# Reshaping a minibinder against a MarR regulator

The target is a DNA-binding MarR family transcriptional regulator from Rhizobium. Its site combines helices rich in glutamate, neighbouring strands and loops. The binder has 72 residues and engages mainly through its third helix.

Target: MPQKSTGRLARYIPTVQLFSARLVLFHQKMAEKVGLTGTEFKCFRLLEQLGPLSMTALSREVGLKVGTVSGLIDKLEATGFVVRRRDKTDKRRLVLVACPEASARASSLYEEHGEAMAALLETYSEAEFNLLLTFLTDIGNVLARTSSATSEEPPPEPISTRSE

Starting binder: GLLEIYEEAYRRAKAGESEESILRVFQGAKKYLKTPVRQYNFRLVVRNFAELLPDREGEIIERAAERVLAQQ

Predicted structure:
Amino acid sequence: MPQKSTGRLARYIPTVQLFSARLVLFHQKMAEKVGLTGTEFKCFRLLEQLGPLSMTALSREVGLKVGTVSGLIDKLEATGFVVRRRDKTDKRRLVLVACPEASARASSLYEEHGEAMAALLETYSEAEFNLLLTFLTDIGNVLARTSSATSEEPPPEPISTRSE
Amino acid sequence: GLLEIYEEAYRRAKAGESEESILRVFQGAKKYLKTPVRQYNFRLVVRNFAELLPDREGEIIERAAERVLAQQ
């Protein structure tokens, strides 16, 4: 039996995969509490944090086609989670904003989690905490860069040749 | 409660009232802002209200919010 090499990547992968699964589940449970699908809640949360955004910018951030996002936004607007308004610099364009009243009602949703996270973060020294932030930033940048790099390869054979 | 405070601050900002008038409304929010999480949420919600105001009024309501947070 060959000696198993336990490098940092081999230890990292199972840990990050479990973290990611738990993060997705937590997000879905929060979405259910406000009557939204996970994807609808993701759109609302992105607008809360990063808004105002155009439809195109939101589509890019959530990783879905504009047509799909447009349908999600129609529902979110109808249920009081999103507001469309004219862009302040180009009044011919519409931007999307998280509805402030919905944001206010949803703010308590994360209070218990936020308090638990705040307590956890205080168990680290300032140097340790800054390293954790740097690490999260660095892996986020790796993910963004490597997904962009693969978009420069030749496209796969067109779907129309498969006759599905 | 806190939603009513946001709504009154927004109404005053939209009406063009002074930063001091809006700050007086936000003074009532201090009892709800005792933890870092609640302070973060307060800042986020005020920013989203400011996005529905003209730039000047939006800057004024955000400045009033930051002033009450600085008192914590």

Every structure and outcome here is computed, with no affinity measurement behind it. Each candidate is built on the best design so far and compared with it, and only improvements carry forward. Mutations always refer to the binder.

## 1. V45T, N48V and E51Q

Q: The binder's Val45 contacts target Ser103 and Ala104, Asn48 meets target Pro100, and Glu51 forms a salt bridge with target Arg85. Do V45T, N48V and E51Q enhance predicted binding?

A: No, they diminish it. Val48 adds target Ala98, but Thr45 loses Ser103 and neutral Gln51 gives up the salt bridge. No single mutation can be blamed.

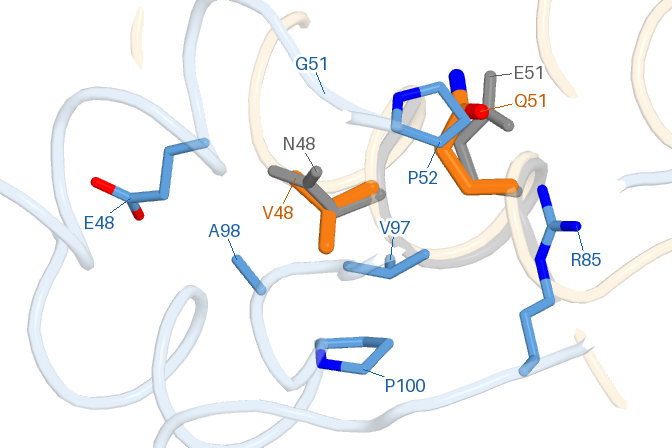
N48V and E51Q near target Pro52, Arg85, Ala98 and Pro100, with old side chains gray, new ones orange and target residues blue. Dashes in these pictures mark polar contacts in a single prediction; a bond that most other predictions lack is treated as absent in the text.

## 2. Y40F

Q: The binder's Tyr40 hydrogen-bonds to target Gln49. What is the predicted effect of Y40F?

A: Neutral. Without the hydroxyl, Phe40 has no lasting contact, while binder Asn48 gains a hydrogen bond to target Ser103. The original bond seems dispensable.

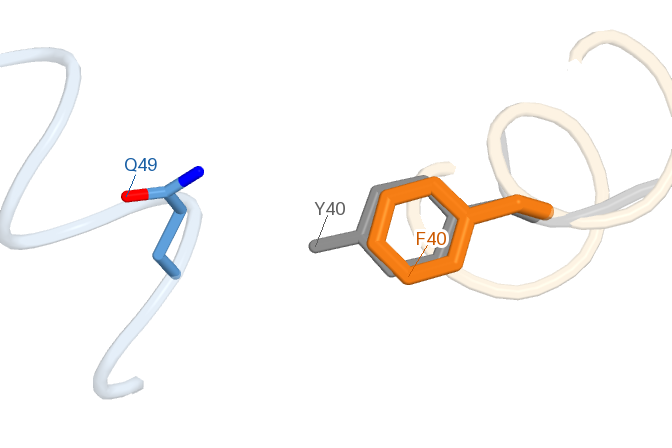
Y40F beside target Gln49.

## 3. R38Y, N41Q and L52M

Q: The binder's Arg38 pairs with target Glu111, Asn41 hydrogen-bonds to the backbone of target Ser107, and Leu52 lies against target Val83 and Pro100. How do R38Y, N41Q and L52M alter the modelled interaction?

A: It is greatly diminished, and the binder cannot be placed reliably. Lost charge pairing or poorly fitting side chains could each be responsible.

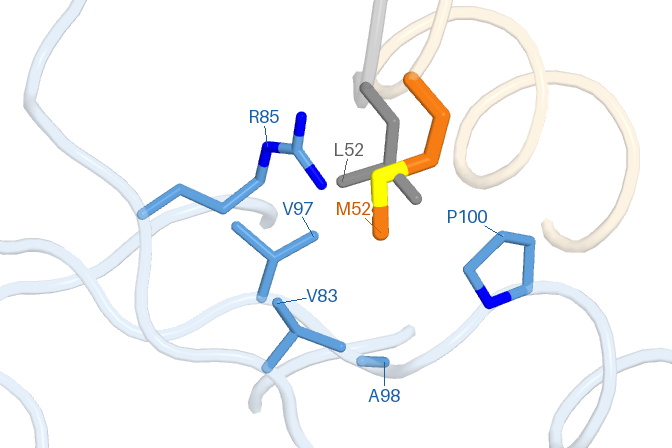
L52M near target Val83, Val97 and Pro100.

## 4. F49L

Q: The binder's Phe49 rests against target Pro100 and Glu101. What does F49L do to predicted binding strength?

A: It falls sharply, leaving no dependable arrangement of the complex. Leucine is also hydrophobic, so the ring's size and flat face probably matter. Aromatic rings stack well against proline.

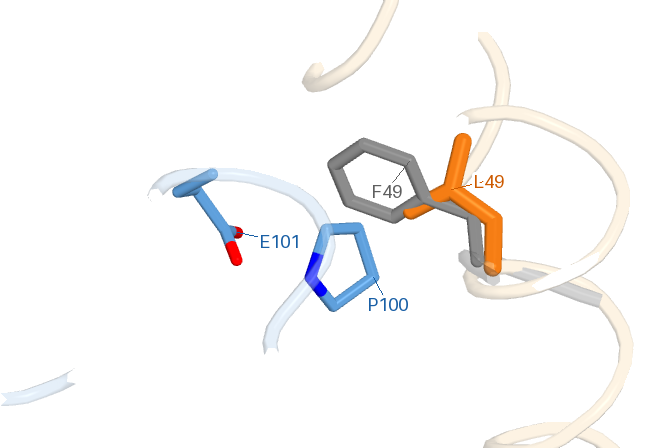
F49L beside target Pro100 and Glu101.

## 5. T35N

Q: The binder's Thr35, in a loop, only grazes target Glu115. Does T35N make the modelled association less stable?

A: Yes, much less. Asn35 grazes the same residue, and binder Asn48 gains a hydrogen bond to target Ser103. These contacts do not explain the loss.

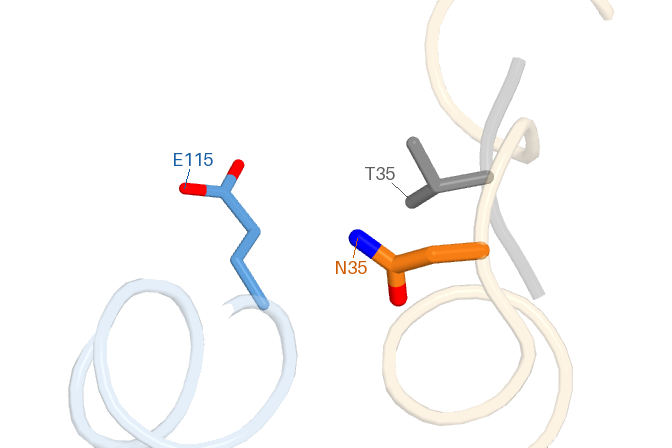
T35N beside target Glu115.

## 6. G28K, N48L and F49Y

Q: The binder's Gly28 has no regular target contact, Asn48 meets target Pro100, and Phe49 meets Pro100 and Glu101. True or false: with G28K, N48L and F49Y, predicted binding is weaker?

A: False; it is stronger, and all three carry forward. Leu48 reaches target Glu48, Ala98 and Pro100, Tyr49 keeps a ring on Pro100, and Lys28 stays clear. Elsewhere, binder Leu3 gains target Ala104 and Asn41 loses its hydrogen bond. Broader nonpolar packing may help, though no mutation is isolated.

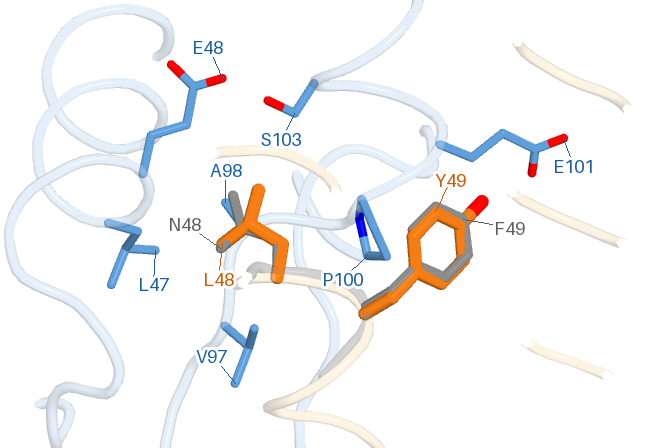
N48L and F49Y near target Glu48, Ala98, Pro100 and Glu101.

## 7. E51F

Q: The binder's Glu51 lies against target Pro52 and Val97, besides pairing with Arg85. Does E51F enhance predicted binding?

A: Yes, and it is kept. Phe51 contacts target Pro52, Lys88, Val95 and Val97, and its backbone hydrogen bond moves from Arg85 to Lys88. Binder Leu52 now meets Arg85. The extra buried surface apparently outweighs the lost salt bridge.

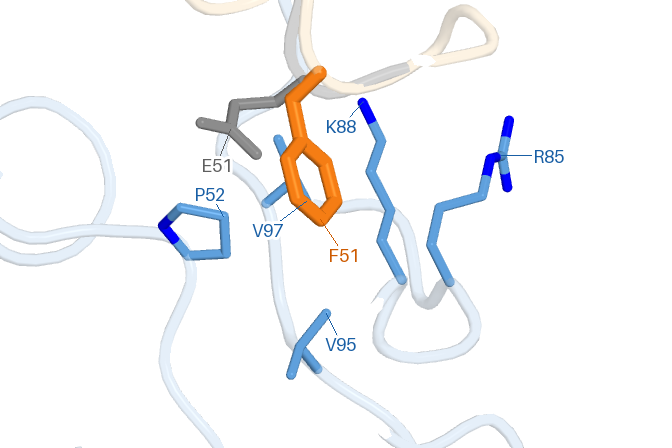
E51F among target Pro52, Arg85, Lys88, Val95 and Val97.

## 8. N41S, Y49I and D55Y

Q: The binder's Asn41 touches target Ser107, Tyr49 meets target Pro100 and Glu101, and Asp55 pairs with target Lys88. What is the predicted effect of N41S, Y49I and D55Y?

A: Strongly negative, with no trustworthy placement of the binder. Losing the ring at position 49 echoes F49L, although the other mutations may contribute.

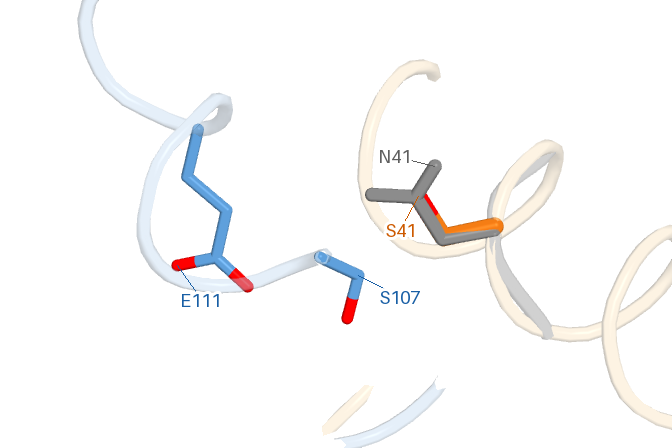
N41S near target Ser107 and Glu111, with the candidate overlaid on the earlier design's pose.

## 9. E7R and F51E

Q: The binder's Glu7 sits at the edge of target Glu101, and Phe51 covers the patch around target Val97. How do E7R and F51E alter the modelled interaction?

A: It is enhanced, and both carry forward. Arg7 forms a salt bridge with Glu101, despite nearby target Arg105, and Glu51 regains its pairing with target Arg85. This candidate differs from the surpassed candidate 6 only by E7R, which points to that mutation. It probably turns repulsion into attraction.

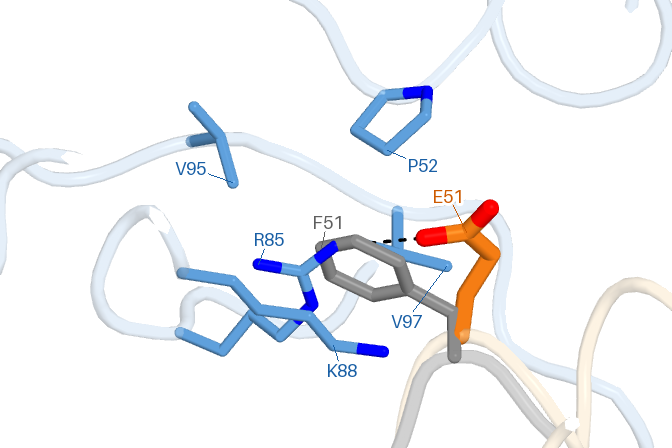
F51E among target Pro52, Arg85, Lys88 and Val97.

## 10. L48A and A50R

Q: The binder's Leu48 contacts target Ala98 and Pro100, and the backbone of Ala50 hydrogen-bonds to target Lys88. What do L48A and A50R do to predicted binding strength?

A: It drops steeply. Ala48 reaches only Pro100, and Arg50 loses the hydrogen bond, merely brushing Lys88. Thinner packing and neighbouring positive charges are both plausible causes.

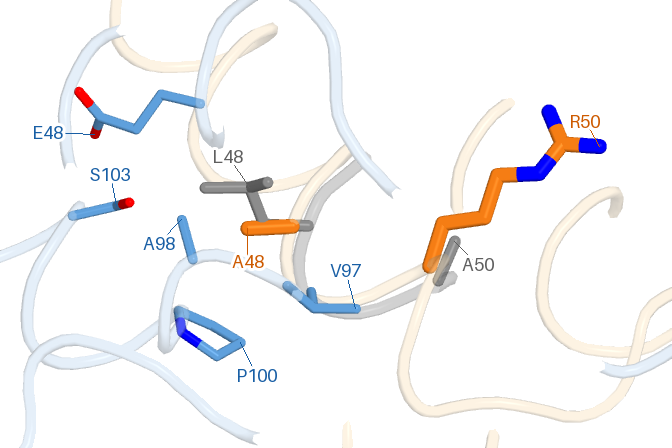
L48A and A50R, with target Glu48, Val97, Ala98 and Pro100.

## 11. I22V and R56E

Q: Neither Ile22 nor Arg56 of the binder consistently touches the target. Do I22V and R56E make the modelled association less stable?

A: No, stability is about the same. Both replacements also stay off the interface, which probably explains the indifference.

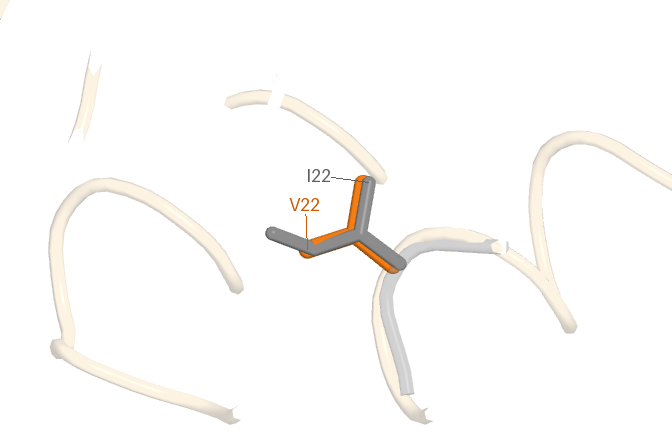
I22V, with no target residue close enough to draw.

## 12. V37K, R47Q and Y49L

Q: The binder's Val37 lies against target Gly114 and Glu115, Arg47 hydrogen-bonds to the backbone of target Glu48, and Tyr49 covers target Pro100. True or false: V37K, R47Q and Y49L weaken predicted binding?

A: True, severely, and no credible complex emerges. Leucine at position 49 was damaging alone, so it is the leading suspect, without clearing the others.

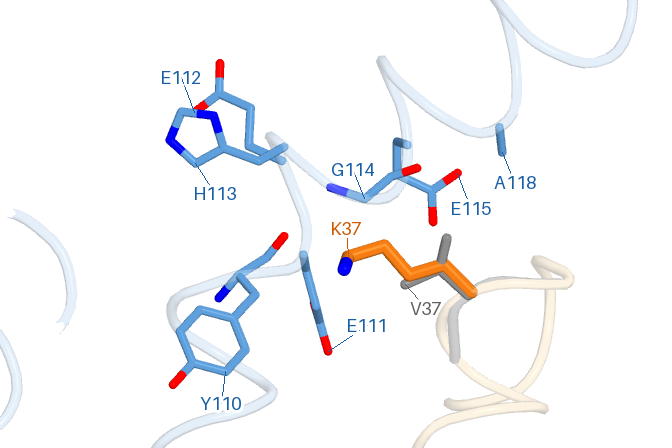
V37K near target Glu111, Gly114 and Glu115, with the candidate overlaid on the earlier design's pose.

## 13. V45I

Q: The binder's Val45 touches target Pro100, Ser103 and Ala104. Does V45I enhance predicted binding?

A: No, it is essentially unaltered. Ile45 keeps Ser103 and Ala104 but loses Pro100. Either branched hydrophobic residue seems to fit.

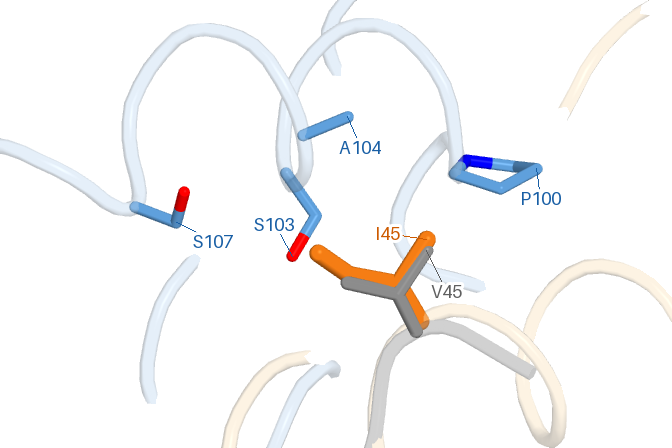
V45I near target Pro100, Ser103 and Ala104.

## 14. L44M

Q: The binder's Leu44 leans against target Glu48. What is the predicted effect of L44M?

A: Neutral. Met44 keeps that contact, presumably supplying similar nonpolar surface.

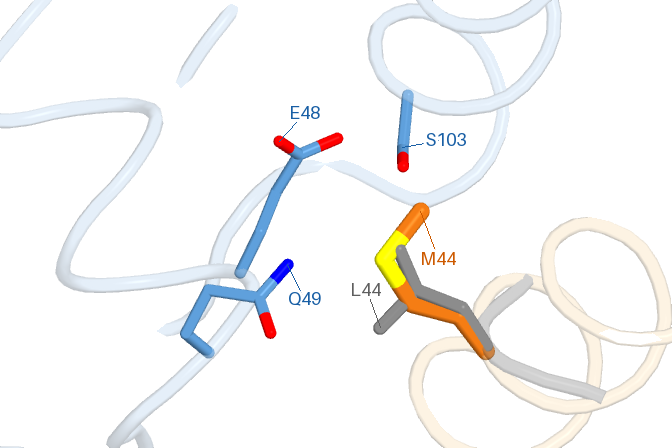
L44M near target Glu48, Gln49 and Ser103.

## 15. D55Q

Q: The binder's Asp55 forms a salt bridge with target Lys88. How does D55Q alter the modelled interaction?

A: It leaves it about the same, although Gln55 only skims Lys88. This charge pair seems to add little, perhaps because water competes for it.

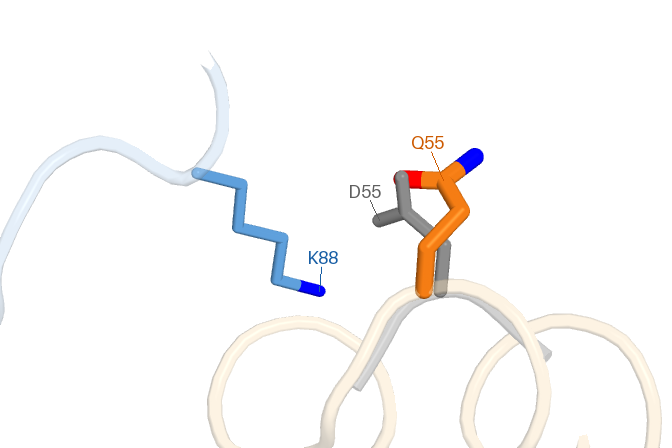
D55Q beside target Lys88.

## 16. V37T, L48A and L53V

Q: The binder's Val37 contacts target Gly114 and Glu115, Leu48 meets target Ala98 and Pro100, and the backbone of Leu53 hydrogen-bonds to target Lys88. What do V37T, L48A and L53V do to predicted binding strength?

A: It decreases greatly. Thr37 loses Glu115 and Ala48 loses Ala98, while Val53 keeps the backbone bond. Binder Leu52 also leaves target Val83 and Val97, although Glu51 gains a salt bridge with Lys88. Reduced packing is a likely cause, but L48A is never tested alone.

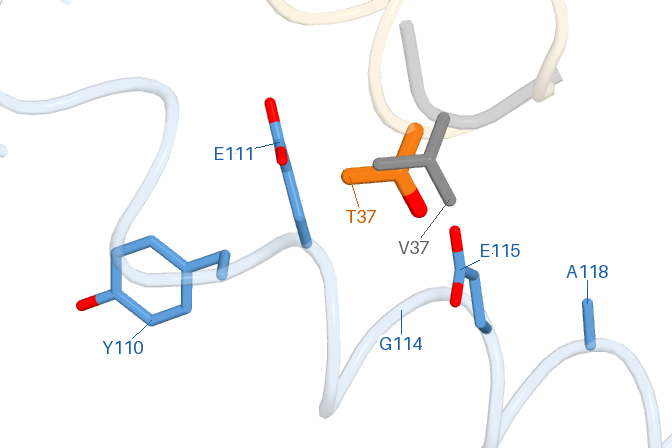
V37T near target Gly114, Glu115 and Ala118.

## What this target wants

The best design overall is candidate 9, carrying E7R, G28K, N48L and F49Y. It is predicted to bind far better than the start, with a confidently modelled interface.

Final binder: GLLEIYREAYRRAKAGESEESILRVFQKAKKYLKTPVRQYNFRLVVRLYAELLPDREGEIIERAAERVLAQQ

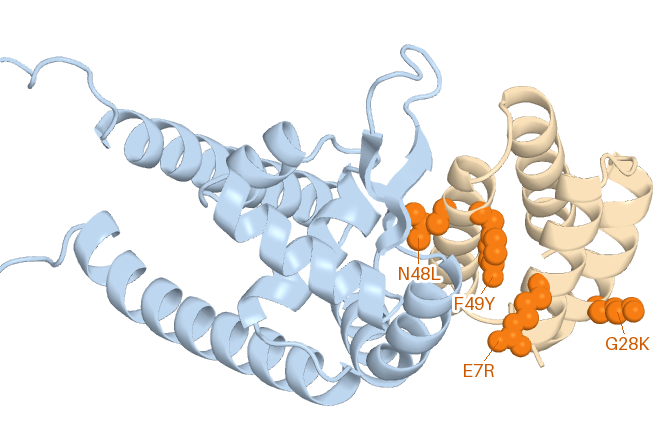
The final complex, with the target pale blue, the binder pale orange and side chains that differ from the start as orange spheres.

The predictions favor nonpolar packing around target Pro100: an aromatic ring at binder position 49, leucine at 48, and valine or isoleucine at 45, with Leu52 extending toward target Val83 and Val97. They also favor arginine at binder position 7, opposite target Glu101. Position 51 accepts glutamate or phenylalanine; the ring does better in the only direct comparison, but is untested alongside Arg7.

The binder's Tyr40 hydroxyl and Asp55 charge appear optional, and position 44 takes leucine or methionine. Binder Val37, Arg38, Asn41 and Arg47 change only within poorer combinations, so keeping them is prudent but unproven. The predictions argue against aliphatic residues at 49, asparagine in place of Thr35 and, less directly, alanine at 48.